Interviewer: Which two molecules are we discussing?

Designer: The target is a dinitrogenase iron-molybdenum cofactor biosynthesis domain-containing protein from Arcobacteraceae, possibly one domain of it. The binder is an antibody Fv. Everything said here about structure or outcome is a model's prediction, not a laboratory measurement.

Target sequence: MLRVVFPTNQKMSYLSVLESNFEESEYLTVLDLNGQNISDVQIIKNPHPNSAFEIVNECKQERFGVLILPENEELPLSELKKSGVSVFLTDSKKTVLDTYSDFINDKLHKLS

Starting binder, heavy and light variable domains: VH: EVQLQESGPSLVKPSQTLSLTCSVTGDSGNFFLWSWIRKFPGNKLEYMGYIILNEEPDYHPSLKSRISITRDTSKNQYYLQLNSVTTEDTATYYCASYTGYVWGAGTTVTVSS VL: DIVLTQSPATLSVTPGDSVSLSCRASQSVGYVPHWYQQKSHESPRLLIKYADDLESGIPSRFSGSGSGTDFTLSINSVETEDFGMYFCQQTSANPFTFGGGTKLEIK

Computed backbone of the complex, before any changes:
């Protein structure tokens, strides 16, 4: 089961627009994938990690496998990769829905 | 190719329940949000609500007390119920994928005694 | 609710003219207005997502622009098949809302 994470400021599930970055968004919208099929969606409050250690620890605790971010923020990419976390960039004006479509069609820029 | 087709009665009496079915073909599991939208006489569009996977539906606040959106995944069908209709519910009803990415053909429902 | 005001209500043009349709939101909607076309006796068709992202299969004479509260749909060199209703929609906040539409008609 792969967990794909989107920073969002809205609670509109798939229709929420991706927001500024992983550290500062109000929520994280999380898609649980079984292959390319979505098996669940969760909206959790963002704990607002503010260090490389906290970012990596949150990904481990939540078992996040993919972070999809609307902008290029300073993330601990080496540490995330070592923890099995991939990071992708997308356009900040799109919804979770459209961004996920881009992800499964290999249209996103991979950072790690 | 995804295709949506609405079906149900074209005439409903005031105070009755309007029940419509959206039948979806050509979807290979890529769509997971389904909406009902209606167009009133005079070209006013209203987004009625949606359903996502197994989550609770989300409804327009003005309709919340009398609307129900449900699904039968084994039949690939989505349903609209609108209770206690009045003549103001006369409209063309559409089902749609997402917020309006693909629309059904539409079905015109008249509420009249 | 976010009110979308489309202007003009009716736009009469000759094929070959270039036109702009306005959609103004009562509060900022970022980049989440979408544009639809509905021809007579047809269902609405998505033209543009996210203010300026042209949907696959839509002719390149259609384009969108704007952000925040002011959005424009442009048609460069109107063709006879373009006549009909045009609606904008916002999906920034529930309830999602549509504009009142602009009727594009032949002069």
């Amino acid at each position: 089961m792969l967990r794909v994470v989107f920073p969002t400021n809205q609670k509109m599930s798939y229709l929420s627009v991706l927001e500024s970055n992983f550290e500062e968004s109000e929520y994280l919208t999380v898609l649980d994938l079984n292959g390319q099929n979505i098996s669940d969606v969760q909206i959790i409050k963002n704990p607002h990690p503010n260090s490389a250690f906290e970012i990596v620890n949150e990904c481990k605790q939540e078992r996040f496998g993919v972070l999809i971010l609307p902008e290029n923020e300073e993330l601990p990419l080496s540490e995330l990769k070592k923890s099995g976390v991939s990071v992708f960039l997308t356009d900040s004006k799109k919804t979770v829905l459209d961004t996920y479509s881009d992800f499964i069609n290999d249209k996103l820029h991979k950072l790690s | 190719e995804v295709q949506l087709q609405e079906s149900g009665p074209s005439l409903v009496k005031p105070s009755q329940t309007l029940s419509l079915t959206c039948s979806v073909t050509g979807d290979s599991g890529n769509f997971f949000l389904w909406s009902w939208i209606r167009k009133f006489p005079g070209n006013k569009l209203e987004y009625m609500g949606y359903i996502i996977l197994n989550e609770e539906p989300d409804y327009h606040p003005s309709l919340k007390s009398r609307i129900s959106i449900t699904r039968d995944t084994s039949k690939n069908q989505y349903y609209l119920q609108l209770n206690s209709v009045t003549t103001e519910d006369t409209a063309t009803y559409y089902c749609a994928s997402y917020t309006g990415y693909v629309w059904g053909a539409g079905t015109t429902v008249t509420v009249s005694s | 609710d976010i009110v979308l005001t489309q202007s003009p209500a009716t736009l009469s043009v000759t094929p070959g003219d270039s036109v702009s349709l306005s959609c103004r939101a009562s509060q900022s909607v970022g980049y989440v207005p979408h544009w639809y076309q509905q021809k007579s006796h047809e269902s609405p068709r998505l033209l543009i997502k996210y203010a300026d992202d042209l949907e696959s299969g839509i002719p390149s004479r259609f384009s969108g622009s704007g952000s925040g509260t002011d959005f424009t749909l442009s048609i460069n060199s109107v063709e006879t098949e373009d006549f009909g209703m045009y609606f904008c929609q916002q999906t920034s906040a529930n309830p999602f809302t549509f504009g009142g539409g602009t009727k594009l008609e032949i002069k």

Interviewer: Where does the binder sit?

Designer: On a patch of the target made of the loop residues Q10 to E19, the strand residues I38 to V41, and S92 to D98, which run from a loop into a helix. H: marks the heavy chain and L: the light chain, each numbered straight along its sequence. The reference is the best design so far, and every step is compared with it.

Interviewer: Could I trouble you to assess whether H:T99W + L:Y50N + L:D52Q makes a better or a worse binder?

Designer: H:T99, in CDR-H3, touches target L15. L:Y50, in CDR-L2, packs against target K94, T95 and D98 and hydrogen-bonds to T95 and D98. Its neighbour L:D52 has no steady contact. The prediction is a worse binder, so the reference stays. The model finds no reliable placement for the new residues. Asparagine lacks tyrosine's aromatic ring, which may matter, but the three mutations can't be separated.

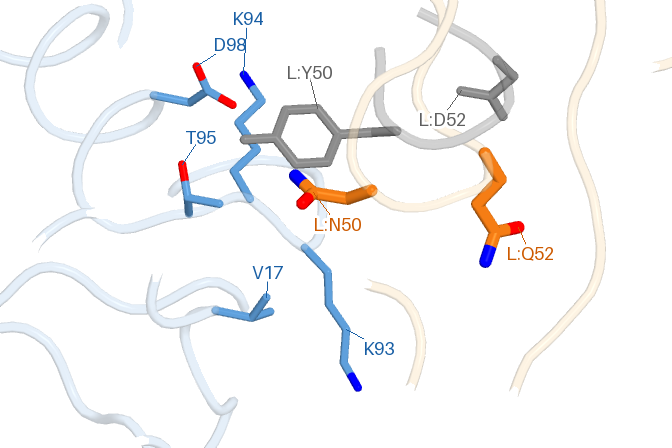
L:Y50N and L:D52Q near target K93, K94, T95 and D98, with old side chains gray, new ones orange and target residues blue. In every panel, a dashed line is a polar contact in that particular model; the text counts only contacts that most of the models share.

Interviewer: Is binding impaired by H:F32I?

Designer: H:F32, in CDR-H1, packs against target Y14, I38 and L97. Not impaired: the predicted binding is enhanced, and H:I32 enters the reference. Isoleucine keeps all three contacts, so the contact list doesn't explain the gain. Perhaps a smaller, still greasy side chain simply fits better here.

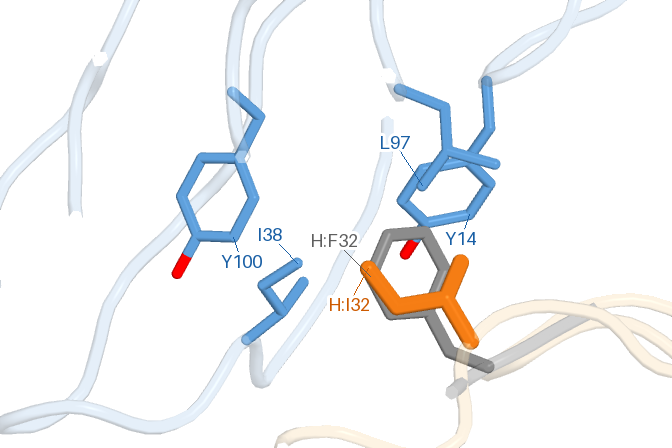
H:F32I beside target Y14, I38 and L97.

Interviewer: Would H:Y101K hurt the grip on the target?

Designer: H:Y101, in CDR-H3, packs against target D98 and hydrogen-bonds to it. Yes, the model expects weaker binding, and H:Y101 stays. Lysine could in principle attract the negative D98, yet no dependable pose emerges. Charge alone apparently doesn't replace an aromatic residue that also hydrogen-bonds.

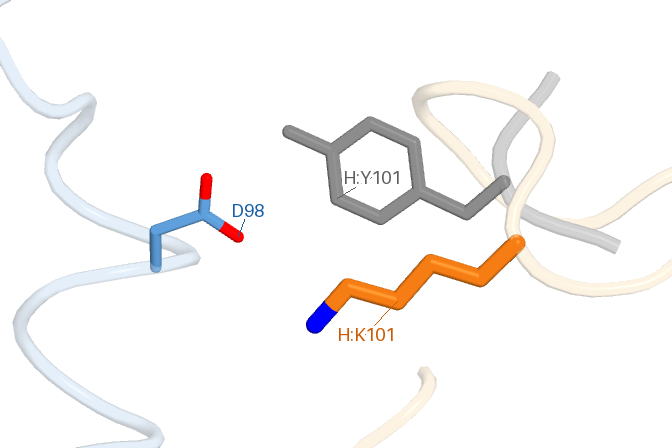
H:Y101K at target D98, with the variant laid onto the earlier design's pose.

Interviewer: Stronger, weaker or no change: where does H:I52L + L:D52N go?

Designer: H:I52, in CDR-H2, packs against target Y14. L:D52 now forms a salt bridge with target K93. The pair goes in the weaker bin, by prediction, and the reference is unchanged. Neither new residue is placed with confidence. Asparagine has no charge to pair with K93, a plausible cost, but the leucine could be equally responsible.

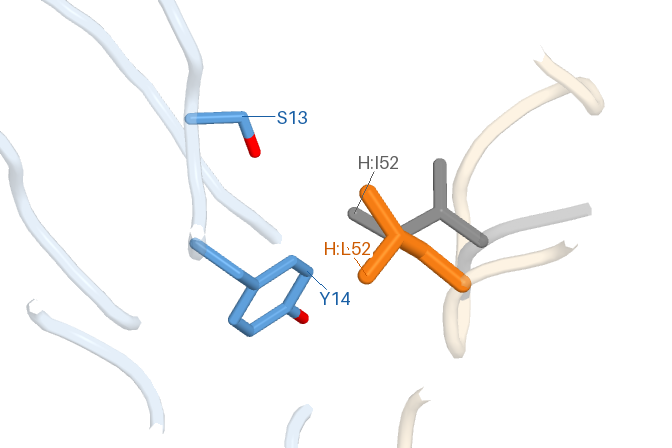
H:I52L near target S13 and Y14.

Interviewer: Next, H:I32V + H:L53F + L:D53E. Better or worse?

Designer: H:I32 packs against target Y14, I38 and L97. H:L53, in CDR-H2, also packs against I38, and L:D53, in CDR-L2, forms a salt bridge with K93. The model calls it a worse binder, and the reference holds. H:V32 loses I38, H:F53 shifts to target S39, and L:E53 makes only faint contact with K94. Less greasy contact and a lost charge pair both fit the result, with no way to apportion it.

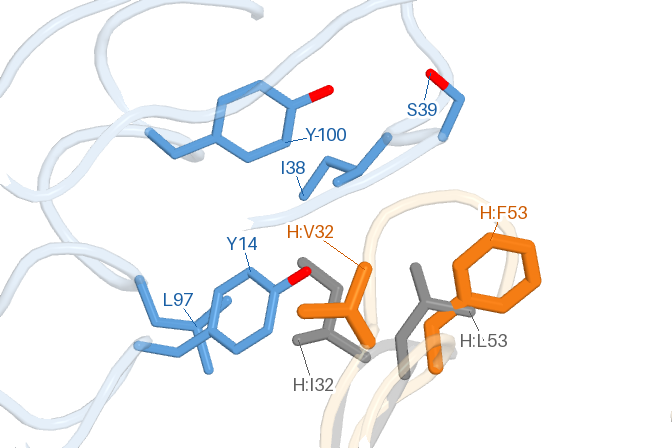
H:I32V and H:L53F around target Y14, I38, S39 and L97.

Interviewer: Does H:Y98G impair binding?

Designer: H:Y98, in CDR-H3, packs against target L97. No, the predicted binding improves, and H:G98 joins the reference. The glycine itself touches nothing. Nearby, the backbone of H:L53 now hydrogen-bonds to target Y14, the side chain of H:N54 bonds to the backbone of I38, and H:Y101 packs against L97 instead of D98. Removing a bulky ring may let these neighbours settle.

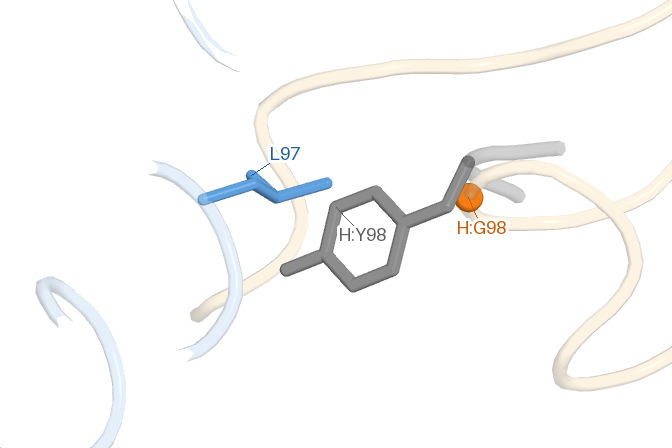
H:Y98G beside target L97.

Interviewer: And H:L33M + L:G30R + L:S92Y: does that hurt the grip or help it?

Designer: H:L33, in CDR-H1, packs against target L15. L:G30, in CDR-L1, has no steady contact, and L:S92, in CDR-L3, offers only a backbone hydrogen bond to Q10. The grip should improve, by prediction, and all three enter the reference. H:M33 reaches both L15 and L97, L:R30 forms a salt bridge with target E19, and L:Y92 keeps the backbone bond while packing against Q10 and V17. There are losses too, including the bonds from H:L53 to Y14 and from H:N54 to I38. Added greasy and charged contacts fit the gain, though not which mutation earns it.

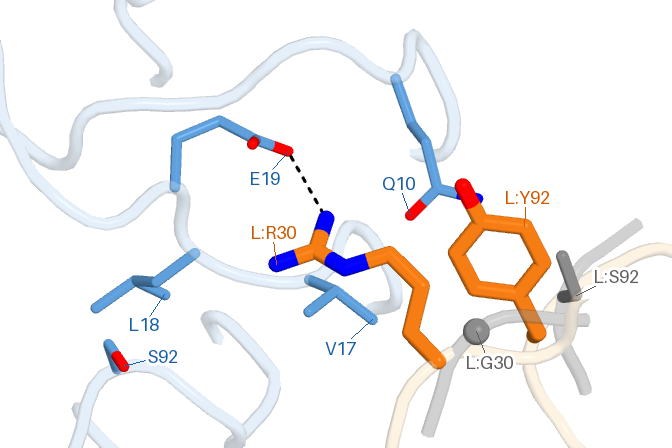
L:S92Y and L:G30R near target Q10, V17 and E19.

Interviewer: Sort H:T99L + L:A93S for me: stronger, weaker or unchanged?

Designer: In the current reference H:T99 has no steady contact, and L:A93, in CDR-L3, only brushes target M12. The prediction is weaker, so neither is kept. H:L99 actually gains packing against L15, while L:S93 touches nothing. The contacts don't account for this loss.

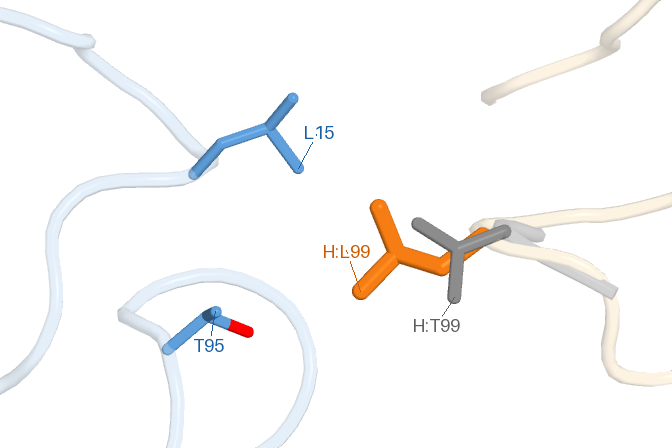
H:T99L near target L15 and T95.

Interviewer: Does L:Y92D make a better or a worse binder?

Designer: L:Y92 packs against target Q10 and V17, and its backbone hydrogen-bonds to Q10. A worse one, the model says, and L:Y92 stays. L:D92 keeps the backbone bond but loses the packing. L:Y31 picks up V17 and E19, while L:Y50 and L:D52 both let go of K93. A small charged residue can't replace the aromatic surface against V17, which probably contributes.

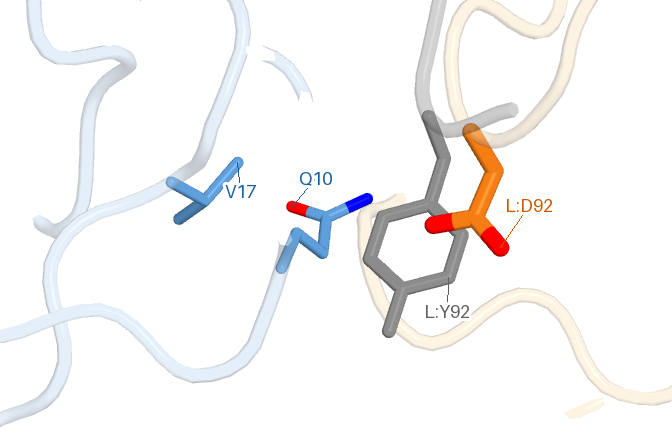
L:Y92D at target Q10 and V17.

Interviewer: Is binding impaired by H:I52L + H:E55G?

Designer: H:I52 packs against target Y14 and L15, and H:E55, also in CDR-H2, packs against Y14. Yes, and the predicted drop is large. The reference stands. The model gives no trustworthy pose for either replacement. Glycine has no side chain to offer Y14, a likely part of the loss, but leucine's share is unknown.

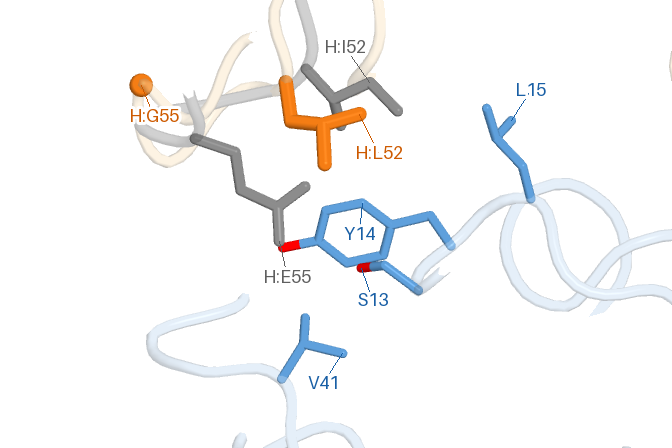
H:I52L and H:E55G near target S13, Y14, L15 and V41.

Interviewer: Would H:M33I + H:Y50D + H:Y101R weaken the hold?

Designer: H:M33 packs against target L15 and L97, H:Y50, in CDR-H2, against L15, and H:Y101 hydrogen-bonds to D98. Yes, binding is predicted to be far weaker, and the reference remains. No confident placement survives. Putting a charged aspartate where tyrosine met greasy L15 looks unfavorable, but all three positions change at once.

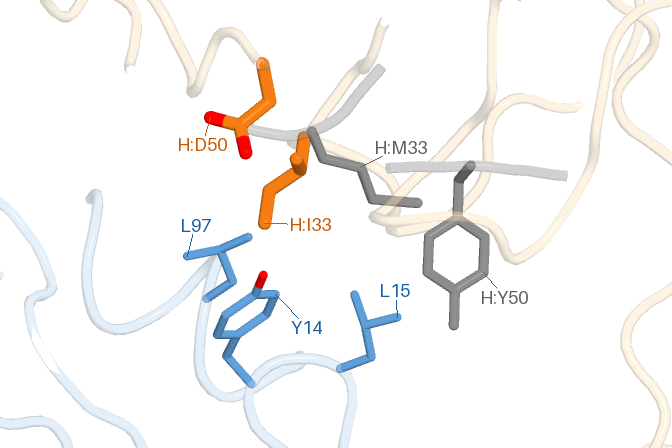
H:M33I and H:Y50D near target Y14, L15 and L97.

Interviewer: Which bin for L:P33L + L:A93S?

Designer: L:P33, in CDR-L1, has no steady contact, and L:A93 only grazes target M12. Stronger, by prediction, and both enter the reference. Neither new residue touches the target steadily. The H:L53 backbone regains its bond to Y14, while H:L53 loses its packing there and H:I52 loses L15. That mixed picture doesn't explain the gain. L:A93S also appears in the losing pair with H:T99L, which casts some suspicion on that leucine without proving it.

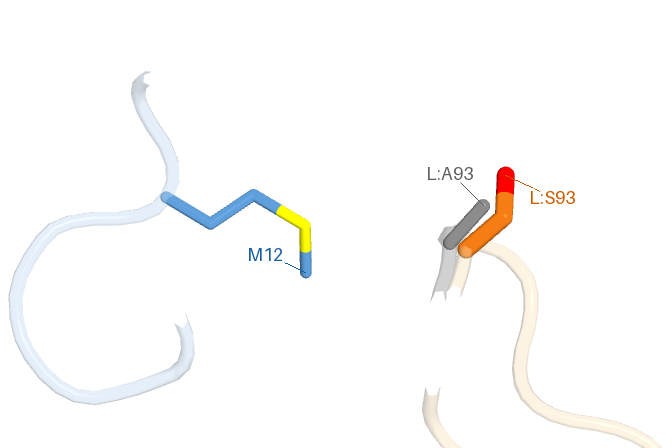
L:A93S near target M12.

Interviewer: Take L:R30G alone. Better or worse?

Designer: L:R30 holds a salt bridge with target E19. Neither: the variant is predicted to stay comparable, and the reference keeps L:R30. Glycine loses the salt bridge at no clear cost, so that charge pair probably adds little.

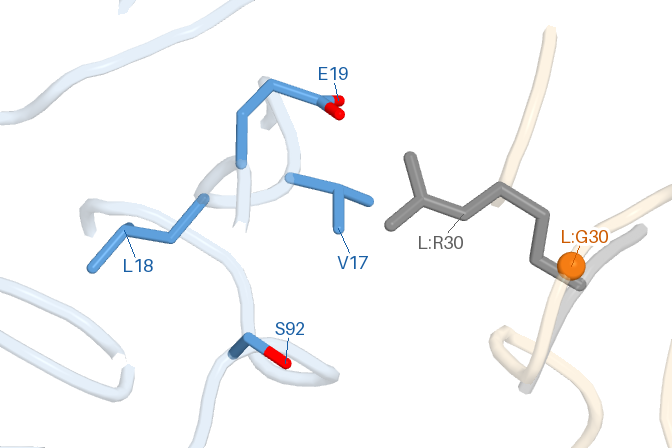
L:R30G near target V17, L18, E19 and S92.

Interviewer: Does H:M33F + H:I52F + L:P95L impair binding?

Designer: H:M33 packs against target L15 and L97, H:I52 against Y14, and L:P95, in CDR-L3, touches nothing steadily. Yes, severely, by prediction, so the reference is kept. Yet H:F33 keeps both contacts and H:F52 packs against Y14 and L15. Elsewhere, the H:L53 backbone bond to Y14 and the packing of L:Y92 on Q10 disappear. Two bulky rings may crowd the site, though L:P95L isn't ruled out.

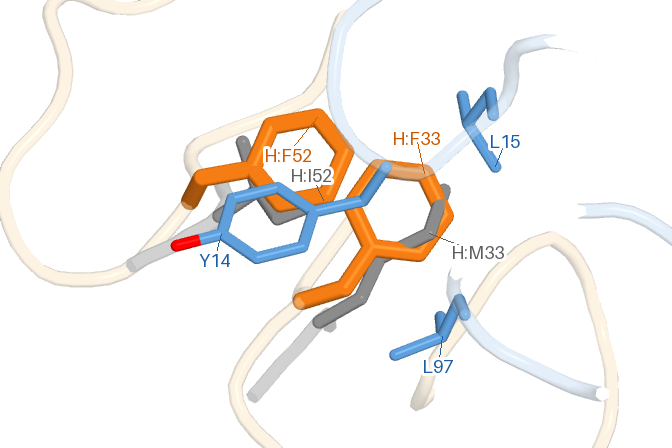
H:M33F and H:I52F around target Y14, L15 and L97.

Interviewer: How about H:L53D + H:E55G: is the grip hurt?

Designer: H:L53 packs against target I38, and its backbone hydrogen-bonds to Y14. H:E55 hydrogen-bonds to S13 and packs against Y14. Yes, the model expects much weaker binding, and the reference stands. Neither new residue touches the target, and L:K49 loses its salt bridge with D98. Charged aspartate is a poor match for greasy I38, and glycine offers no side chain, so either could contribute.

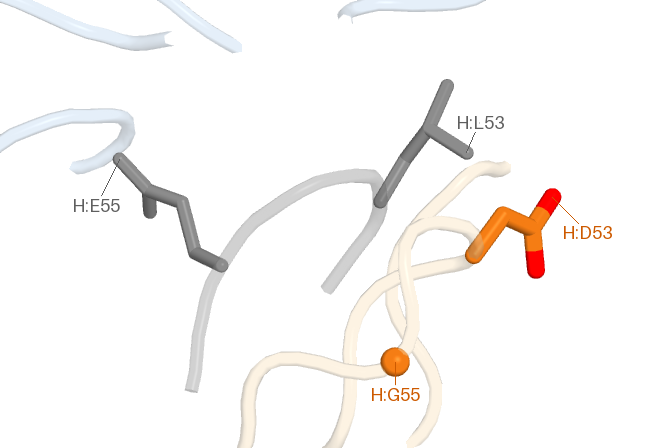
H:E55G and H:L53D, with the old binder laid onto the new pose and no target residue close enough to be drawn.

Interviewer: And H:L53V: stronger, weaker or no change?

Designer: H:L53 has the same contacts with I38 and Y14 as before. No change, by prediction, so the reference keeps leucine. H:V53 retains the backbone bond and packs against Y14 rather than I38. Both are greasy side chains, which may be what counts.

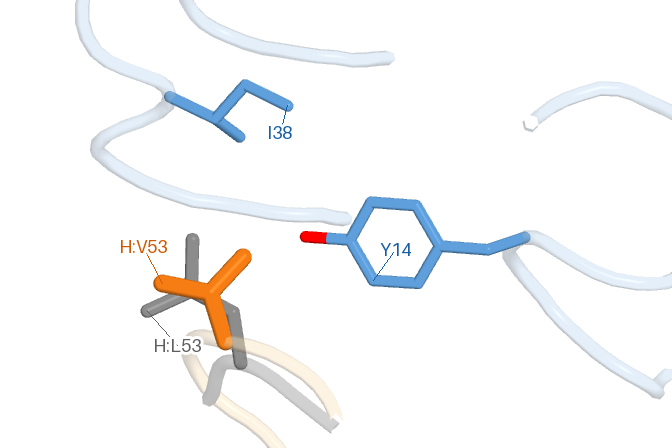
H:L53V near target Y14 and I38.

Interviewer: So which design finishes best?

Designer: The reference carrying H:F32I, H:L33M, H:Y98G, L:G30R, L:P33L, L:S92Y and L:A93S. It is predicted to be far better than the start, with a confident modelled interface.

Final binder, heavy and light variable domains: VH: EVQLQESGPSLVKPSQTLSLTCSVTGDSGNFIMWSWIRKFPGNKLEYMGYIILNEEPDYHPSLKSRISITRDTSKNQYYLQLNSVTTEDTATYYCASGTGYVWGAGTTVTVSS VL: DIVLTQSPATLSVTPGDSVSLSCRASQSVRYVLHWYQQKSHESPRLLIKYADDLESGIPSRFSGSGSGTDFTLSINSVETEDFGMYFCQQTYSNPFTFGGGTKLEIK

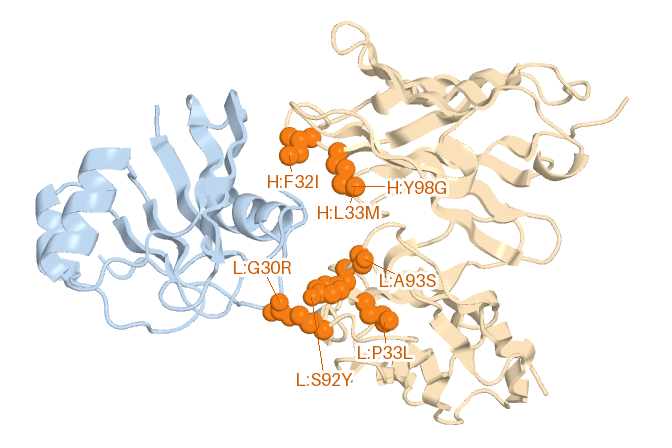
The whole final complex, target pale blue and binder pale orange, with side chains that differ from the start as orange spheres.

Interviewer: What does this target want from a binder?

Designer: The predictions favor a greasy heavy-chain surface over target Y14, L15, I38 and L97. At H:32, isoleucine beats phenylalanine. H:53 accepts leucine or valine, while aspartate appears only in a far weaker pair. Keep isoleucine at H:52 and methionine at H:33, since the replacements tried all sit in losing combinations, although none is tested alone. The same caution applies to keeping tyrosine at H:50 and glutamate at H:55.

Around target D98, keep tyrosine at H:101: lysine alone is predicted to be worse, and arginine falls within a losing trio. Leave H:98 as glycine, and avoid large residues at H:99, where tryptophan and leucine occur only in losing sets.

On the light chain, tyrosine at L:92 is clearly preferred to aspartate beside Q10 and V17. Tyrosine at L:50 and aspartate at L:52 look worth keeping near K93 to D98, with less certainty. Arginine at L:30 seems optional. Above all, a new contact isn't automatically a gain: H:99 and H:52 both add packing in variants predicted to bind less well.